# Refining a nanobody against an ArsR family regulator

The starting design is a 120-residue nanobody that sets all three CDR loops against helices and loops of its target, an ArsR family transcriptional regulator from Thermotomaculum hydrothermale.

Target: MYNQFIKNKVKVMSELNWIRAKEFAKIAKVFSTPLRVYIVGLLEKREYSVGELAETLGIKMPTLSKHLSILRDEGIVKVRKDAQTSYYSCECTCLSTFHSCAISIAKKSLEERKKISEI

Starting nanobody: QVQLQESGGGLVQAGGSLRLSCAASGSDHRPPIMGWYRQAPGKQRELVAAIDRLGSADYANSVKGRFTISRDNAANTVYLQMNSLKPEDTAVYYCNVKIFNEDGYLEQYWGQGTQVTVSS

Backbone model:
Amino acid sequence: MYNQFIKNKVKVMSELNWIRAKEFAKIAKVFSTPLRVYIVGLLEKREYSVGELAETLGIKMPTLSKHLSILRDEGIVKVRKDAQTSYYSCECTCLSTFHSCAISIAKKSLEERKKISEI
Amino acid sequence: QVQLQESGGGLVQAGGSLRLSCAASGSDHRPPIMGWYRQAPGKQRELVAAIDRLGSADYANSVKGRFTISRDNAANTVYLQMNSLKPEDTAVYYCNVKIFNEDGYLEQYWGQGTQVTVSS
């Protein structure tokens, strides 16, 4: 009875951690592509029309549509239509926190490589 | 393929000015990031200035206040106005553009370089 209780509690915690890991991995995969990071960075500041995004990014509409679809399907951005124009905006504002962490990791890695090259 | 045509380098006395330009051609893409790097003899290539299509610019600390980057989006041309030149600015200056590929990664292209020499 005691061992069954402990095993059940550990199983629940393990499944919850796996679910959280899977959801984090899905979001991280979206942001493994620099263009999508750049798009979300723009959209965190203000709403953009699809035409403005294409012009700002210097890319063709099929390429932009592909990456916007990925971002929208994961719930990172949303679209609204006003007449014939689609406008995109960011659903959340947490990318700046993610950027700060990623930059901190990159800085530490560069400093470690610099120390190695000085040997 | 993107082709870069640089102009405007040369010899100038300290305190003088030069204006570099670089036109990008041979691609339907409009580069989201254009800029200038420089390399002095015996040194690594370093960023001088970069500018995005919205006009947001970034500068090396050594050139802030003296150099101004600008771009003409219609002409796909980037400019570097270099004022108050110092002998330390002597280097080969390279135009650089960055373009997103279909997979969303930046690919970069380099000009041939133009010599800037500042005599004391």

All structures and changes in binding described here are computed, not measured. Numbering runs sequentially along each chain, without an antibody scheme.

In CDR1, Arg30 forms a salt bridge with target Glu55, and Pro32 rests on target Leu57. In CDR2, Arg53 also pairs with Glu55, while Leu54 lies against target Thr56. CDR3 places Phe100 on target Leu35, Tyr38 and Ile59, and Gly104 makes a backbone hydrogen bond with that same Leu35. Each mutant is compared with its parent, the best design so far.

## Mutant 1

Q: Asp28 grazes target Lys60, Phe100 covers a hydrophobic patch, and Tyr105 rests on target Pro34 while hydrogen-bonding to the target's Ser32 backbone. What follows from Asp28 to Ser, Phe100 to Tyr and Tyr105 to Lys?

A: The combination is predicted to impair binding, so the parent stays. No reliable pose emerges. A hydroxyl at position 100 may suit the nonpolar patch poorly, but its effect is not isolated.

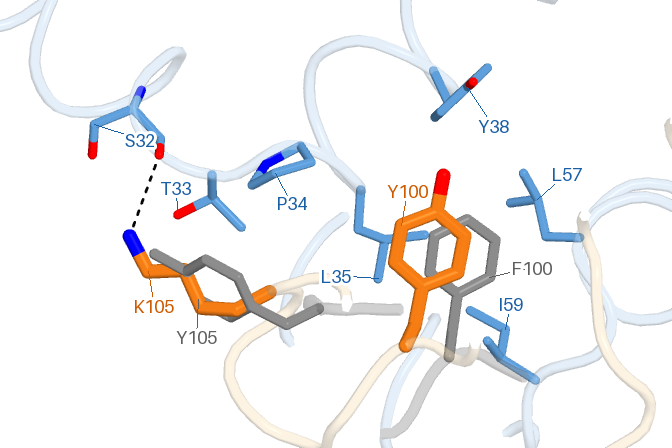
Phe100 to Tyr and Tyr105 to Lys, with old side chains gray, new ones orange, and target residues including Ser32, Pro34 and Tyr38 blue. Dashes in these pictures mark polar contacts in a single prediction; some don't hold up in repeat predictions, and the text doesn't count them.

## Mutant 2

Q: Asp28 only brushes target Lys60, Arg30 pairs with target Glu55, and Tyr105 contacts target Ser32 and Pro34. How do Asp28 to Glu, Arg30 to Lys and Tyr105 to Gly fare?

A: They are predicted to improve binding, and this mutant becomes the parent. The longer Glu28 forms a salt bridge with target Lys60. Lys30 lies against target Gly58, bonding backbone to backbone, and the unchanged His29 settles onto target Ile59 and Lys60. Gly105 contributes little contact, so a better-seated CDR1 plausibly outweighs the lost tyrosine.

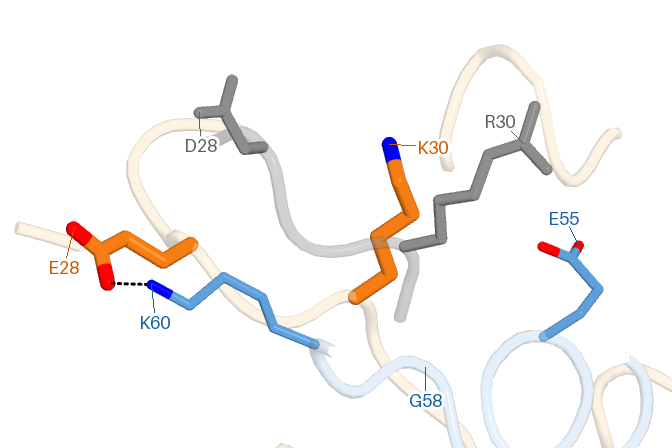
Arg30 to Lys and Asp28 to Glu, with target Glu55, Gly58 and Lys60.

## Mutant 3

Q: His29 lies against target Ile59, Lys60 and Thr63, Ile33 touches target Tyr38, and Gly104 bonds to target Leu35. What about His29 to Gln, Ile33 to Met and Gly104 to Phe?

A: This set is predicted to be severely damaging and is dropped. Without a dependable pose, the cause is uncertain. A phenyl ring may not fit where glycine brings the two backbones together.

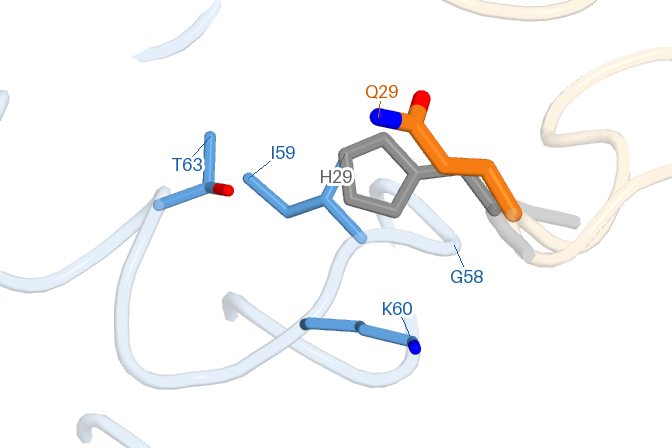
His29 to Gln, with target Gly58, Ile59, Lys60 and Thr63.

## Mutant 4

Q: Phe100 sits among target Pro34, Leu35, Tyr38, Leu57 and Ile59, while Leu106 skims that Pro34. What do Phe100 to Tyr and Leu106 to Phe do?

A: Binding is predicted to be greatly impaired, and the parent stands. As with the earlier Tyr100 mutant, the nanobody cannot be placed reliably. Burying a hydroxyl is a possible shared cost, although both mutants carry other mutations.

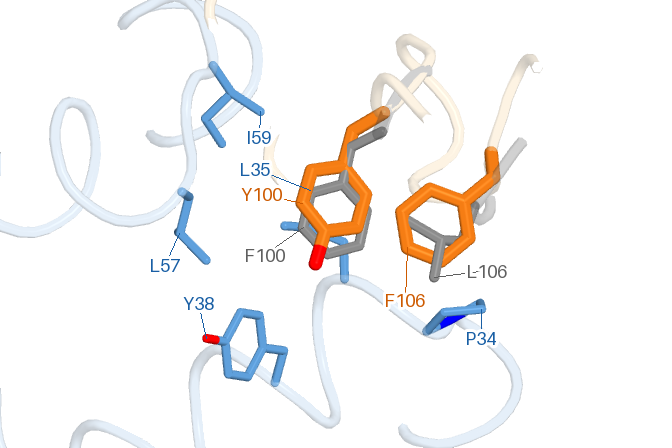
Phe100 to Tyr and Leu106 to Phe, with target Pro34, Leu35, Tyr38, Leu57 and Ile59.

## Mutant 5

Q: Leu54 rests on target Thr56, and Asp103 forms a salt bridge with target Lys66. What is the effect of Leu54 to Arg and Asp103 to Glu?

A: The pair is predicted to be advantageous and is carried forward. Arg54 keeps the Thr56 contact and adds a hydrogen bond to target Tyr48. Glu103 loses the salt bridge, and binder Ile33 leaves target Tyr38. Arginine's long, polar-tipped side chain seems the likelier source of the gain, though neither mutation is tested alone.

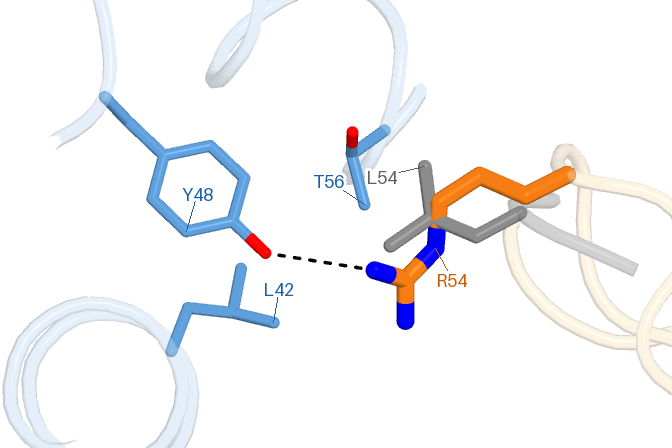
Leu54 to Arg, with target Leu42, Tyr48 and Thr56.

## Mutant 6

Q: His29 lies on target Ile59 and Lys60 and hydrogen-bonds to target Thr63, while Leu106 meets target Pro34. How does binding respond to His29 to Tyr and Leu106 to Phe?

A: A large impairment is predicted, so neither is kept. Phe106 still meets Pro34, but Tyr29 finds no stable contact and binder Phe100 loses target Ile59. The larger ring probably fails to fit the histidine's site.

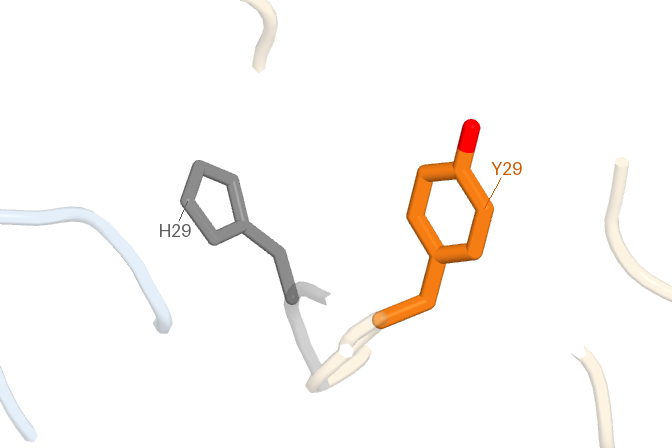
His29 to Tyr, with the old binder overlaid on the new pose and no target residue near enough to draw.

## Mutant 7

Q: Phe100 spans the hydrophobic patch, and Leu106 rests at its edge on target Pro34. What happens with Phe100 to Leu and Leu106 to Lys?

A: These mutations are predicted to be highly damaging and are discarded. No trustworthy pose is available to explain why. Leucine may cover too little of the patch, and lysine may put charge beside a nonpolar surface.

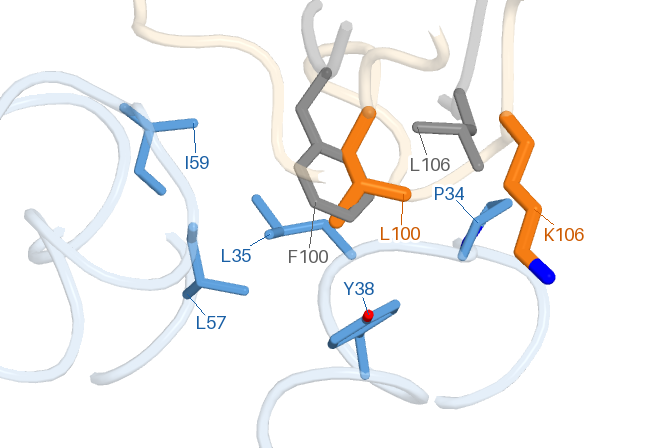
Phe100 to Leu and Leu106 to Lys, overlaid on the parent's pose, with target Pro34, Leu35, Tyr38, Leu57 and Ile59.

## Mutant 8

Q: Glu102 hydrogen-bonds to target Thr63 and, through its backbone, to target Lys66 and His67. Glu103 only grazes target Thr33 and His67. What comes of Glu102 to Leu and Glu103 to Ser?

A: The change is predicted to impair binding, leaving the parent in place. Leu102 loses those hydrogen bonds and Ser103 stays peripheral, although binder Ile33 regains target Tyr38. This suggests that position 102 needs a hydrogen-bond acceptor, which may also steady its backbone.

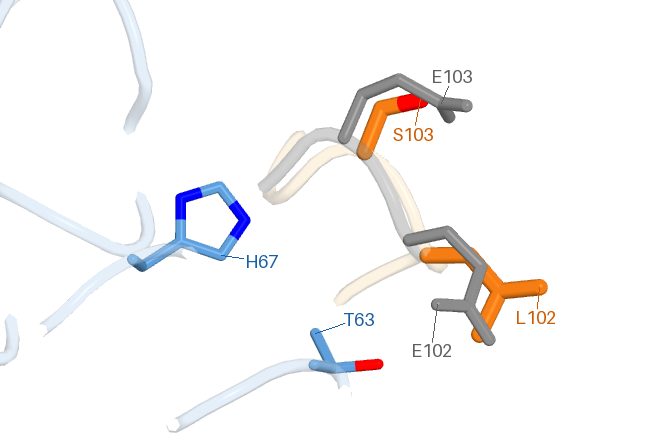
Glu102 to Leu and Glu103 to Ser, with target Thr63 and His67.

## Mutant 9

Q: Phe100 occupies the hydrophobic patch, Gly104 bonds to target Leu35, and Gly105 skims target Thr33 and Pro34. How do Phe100 to Glu, Gly104 to His and Gly105 to Pro fare?

A: Together they are predicted to impair binding severely, and none is retained. The mutant has no reliable pose. Burying a carboxylate is probably costly, and replacing both glycines may restrict the turn of CDR3.

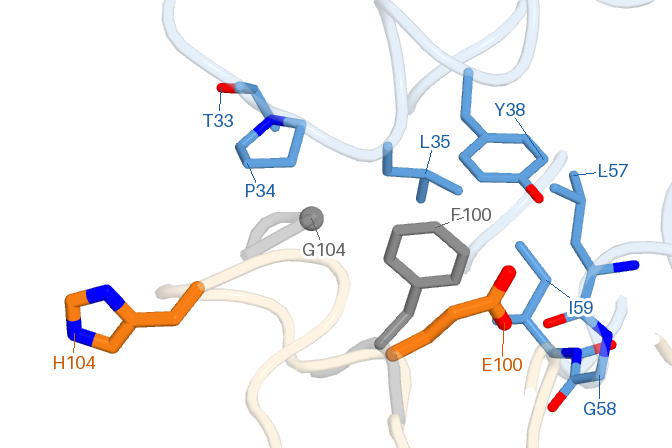
Phe100 to Glu and Gly104 to His, overlaid on the parent's pose, with target residues including Leu35, Tyr38 and Ile59.

## Mutant 10

Q: His29 contacts target Ile59, Lys60 and Thr63, beside the patch held by Phe100. What results from His29 to Glu and Phe100 to Trp?

A: The pair is predicted to be damaging and is set aside. Trp100 covers the same patch and adds a hydrogen bond to the target's Leu57 backbone. Glu29 keeps Ile59 and Lys60, bonding to the latter's backbone, but loses Thr63. That loss or tryptophan's bulk might matter, but the contacts do not clearly explain the result.

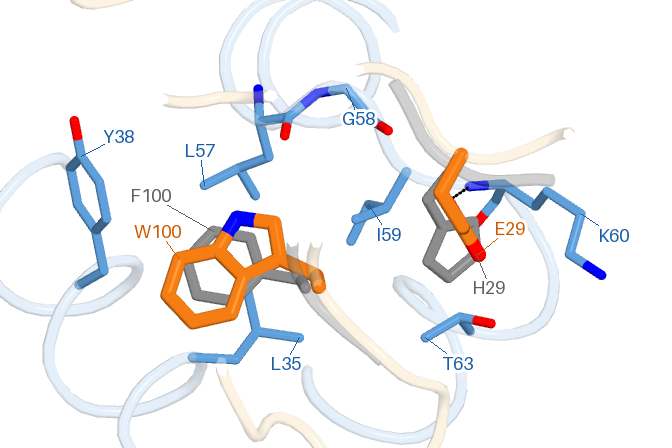
Phe100 to Trp and His29 to Glu, with target residues including Tyr38, Leu57, Lys60 and Thr63.

## Mutant 11

Q: Pro32 rests on target Leu57, and Glu102 bonds to target Thr63, Lys66 and His67. What do Pro32 to Val and Glu102 to Asp bring?

A: Improved binding is predicted, and both pass into the new parent. Val32 and Asp102 keep their predecessors' partners, so the contacts leave the gain unexplained. Perhaps the shorter acid gives up less freedom on binding, or valine lets CDR1 relax.

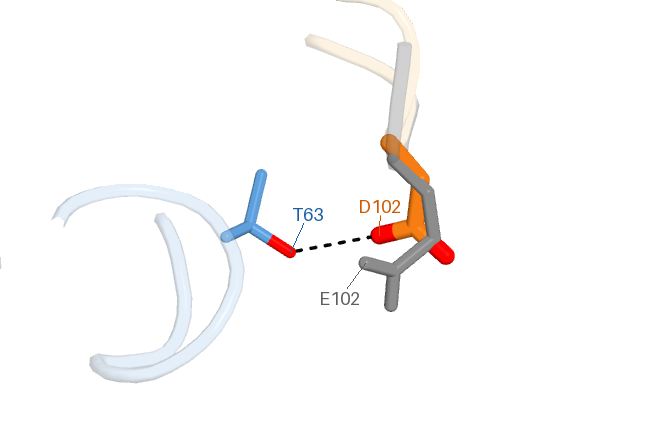
Glu102 to Asp, with target Thr63.

## Mutant 12

Q: In this parent, Arg54 rests on target Thr56 near the similarly charged target Arg46, and Gly104 still bonds to target Leu35. What follows from Arg54 to Asp and Gly104 to His?

A: The mutations are predicted to be very damaging, so the parent remains. No convincing pose is found. An acid might be expected to suit Arg46, which casts suspicion on His104. The earlier mutants replacing Gly104 also lacked a reliable pose, suggesting little room for a side chain.

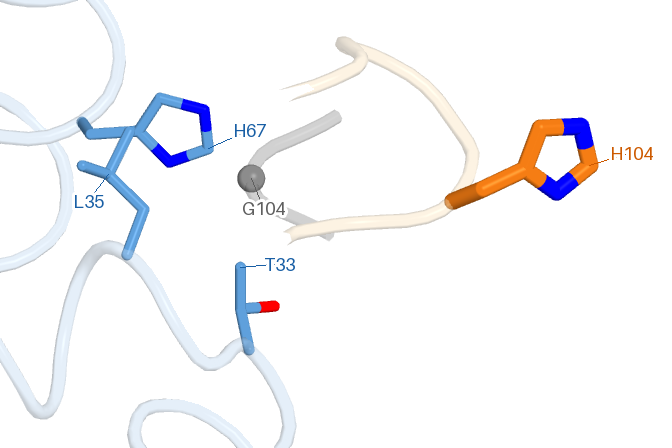
Gly104 to His, overlaid on the parent's pose, with target Thr33, Leu35 and His67.

## Mutant 13

Q: Phe100 covers the whole hydrophobic patch, while Leu106 just reaches target Pro34. What is the effect of Phe100 to Leu and Leu106 to Arg?

A: They are predicted to impair binding sharply and are not kept. Leu100 holds only target Tyr38 and Ile59, and Arg106 makes scant contact. The backbone bond to target Leu35 shifts from binder Gly104 to Glu103, and Val32 leaves target Leu57. The phenyl ring may therefore help position the surrounding loops.

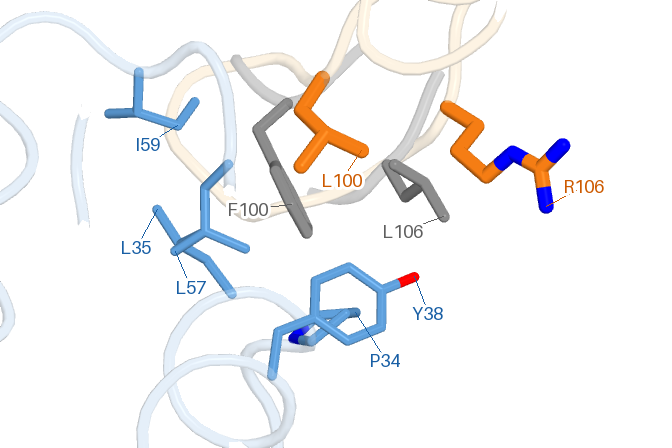
Phe100 to Leu and Leu106 to Arg, with target Pro34, Leu35, Tyr38, Leu57 and Ile59.

## Mutant 14

Q: His29 lies against target Ile59, Lys60 and Thr63 and bonds to the Lys60 backbone, whereas Glu103 brushes target Thr33 and His67. What about His29 to Asp and Glu103 to Arg?

A: Heavy damage to binding is predicted, and the parent is retained. Asp29 hardly reaches the target, and Arg103 stays marginal. Binder Glu28 trades its packing against Lys60 for a salt bridge. Losing the histidine's contacts is probably the main cost.

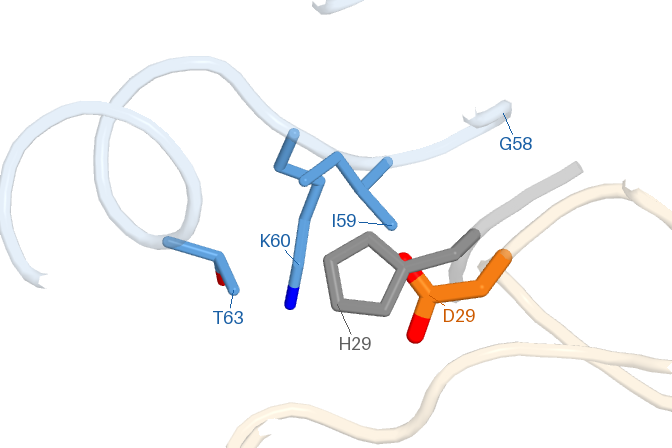
His29 to Asp, with target Gly58, Ile59, Lys60 and Thr63.

## Mutant 15

Q: Lys30 bonds to target Gly58, Arg53 engages both the charge and the backbone of target Glu55, and Arg54 rests on target Thr56. How do Lys30 to Gln, Arg53 to Tyr and Arg54 to Tyr fare?

A: This trio is predicted to impair binding greatly and is dropped. Gln30 preserves the backbone bond, and Tyr54 hydrogen-bonds to target Thr56 and the target's Glu52 backbone. However, Tyr53 loses both the salt bridge and the hydrogen bond to Glu55, and binder His29 slips off target Thr63. The new bonds apparently cannot make up for these losses.

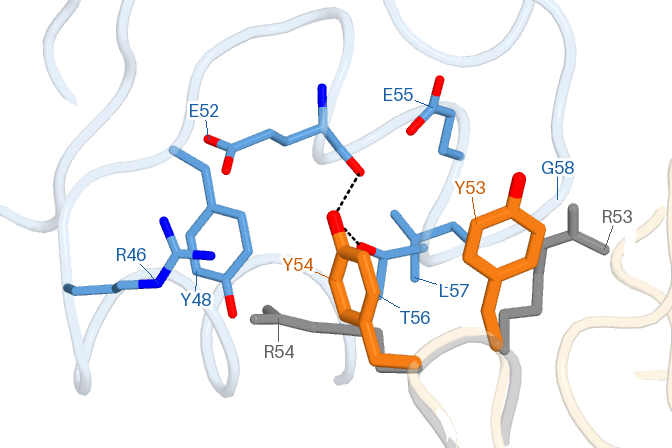
Arg53 to Tyr and Arg54 to Tyr, with target residues including Glu52, Glu55 and Thr56.

## Mutant 16

Q: Arg54 sits by target Thr56 and Arg46, and Asp102 bonds to target Thr63, Lys66 and His67. What happens with Arg54 to Phe and Asp102 to Glu?

A: The pair is predicted to be damaging, so neither carries forward. Phe54 adds contact with target Tyr38 and Leu42, and Glu102 adds a salt bridge to target Lys60. Meanwhile, binder Glu28, Val32 and Arg53 lose their packing against target Lys60, Leu57 and Glu55, respectively. Local gains may come at the expense of the wider fit.

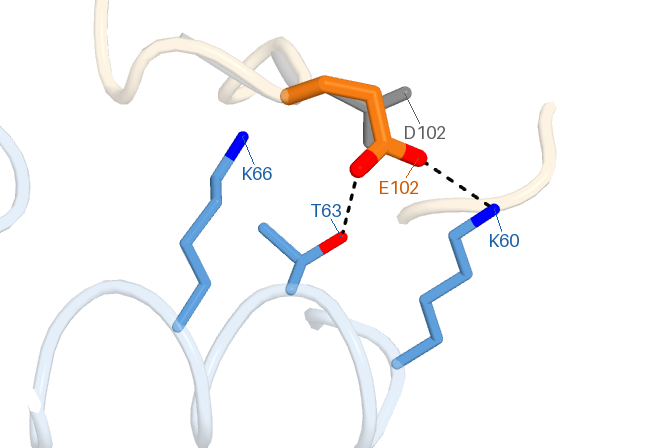
Asp102 to Glu, with target Lys60, Thr63 and Lys66.

## Mutant 17

Q: Arg54 lies on target Thr56, and Glu103 skims target Thr33 and His67. What do Arg54 to Trp and Glu103 to Gln do?

A: Binding is predicted to be strongly impaired, and the parent stays. Trp54 contacts target Tyr38, Leu42 and Thr56, while Gln103 remains at the fringe. These contacts do not account for the loss, though a bulky ring at position 54 may disturb how the nanobody sits.

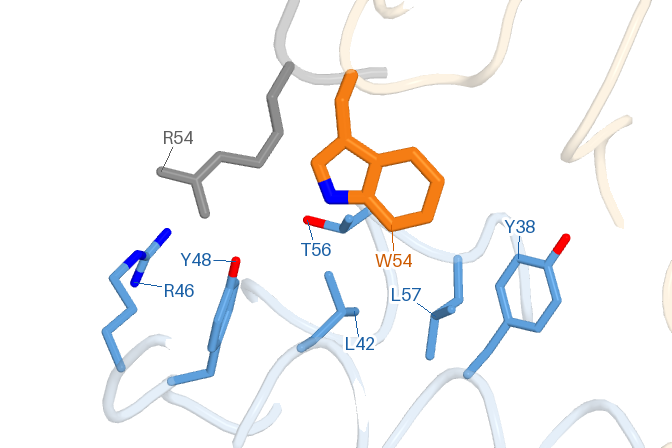
Arg54 to Trp, with target residues including Tyr38, Leu42 and Thr56.

## The resulting design and what the target favors

The best design is mutant 11, predicted to bind far better than the start. It carries Asp28 to Glu, Arg30 to Lys, Pro32 to Val, Leu54 to Arg, Glu102 to Asp, Asp103 to Glu and Tyr105 to Gly. Its interface is modelled with moderate confidence.

Final nanobody: QVQLQESGGGLVQAGGSLRLSCAASGSEHKPVIMGWYRQAPGKQRELVAAIDRRGSADYANSVKGRFTISRDNAANTVYLQMNSLKPEDTAVYYCNVKIFNDEGGLEQYWGQGTQVTVSS

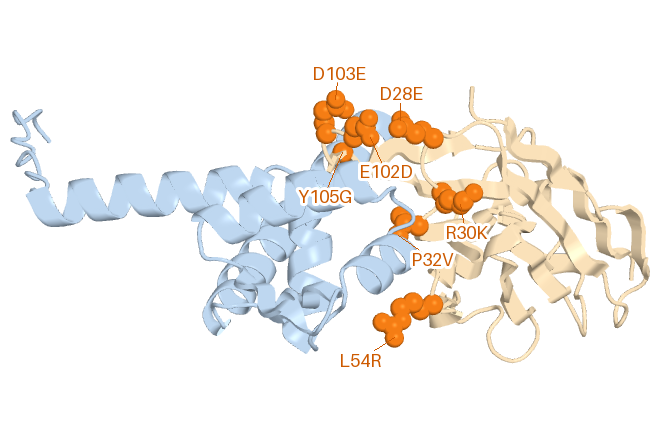
The final complex, with the target pale blue, the binder pale orange and side chains that differ from the start as orange spheres.

Because mutations always came in groups, preferences at single positions are inferences. In CDR3, the predictions favor phenylalanine at 100 on the target's hydrophobic patch, a short acid at 102 for target Thr63, and glycine at 104 against the target's Leu35 backbone.

In CDR1, they favor an acid at 28 long enough to reach target Lys60, histidine at 29, a backbone bond from 30 to target Gly58, and a small hydrophobic residue at 32. In CDR2, they favor arginine at 53 for target Glu55 and a long polar side chain, here arginine, at 54.

The predictions argue against replacing His29, Phe100 or Gly104, making position 102 nonpolar, or placing aromatic rings at 53 and 54, even where a mutation adds local contacts.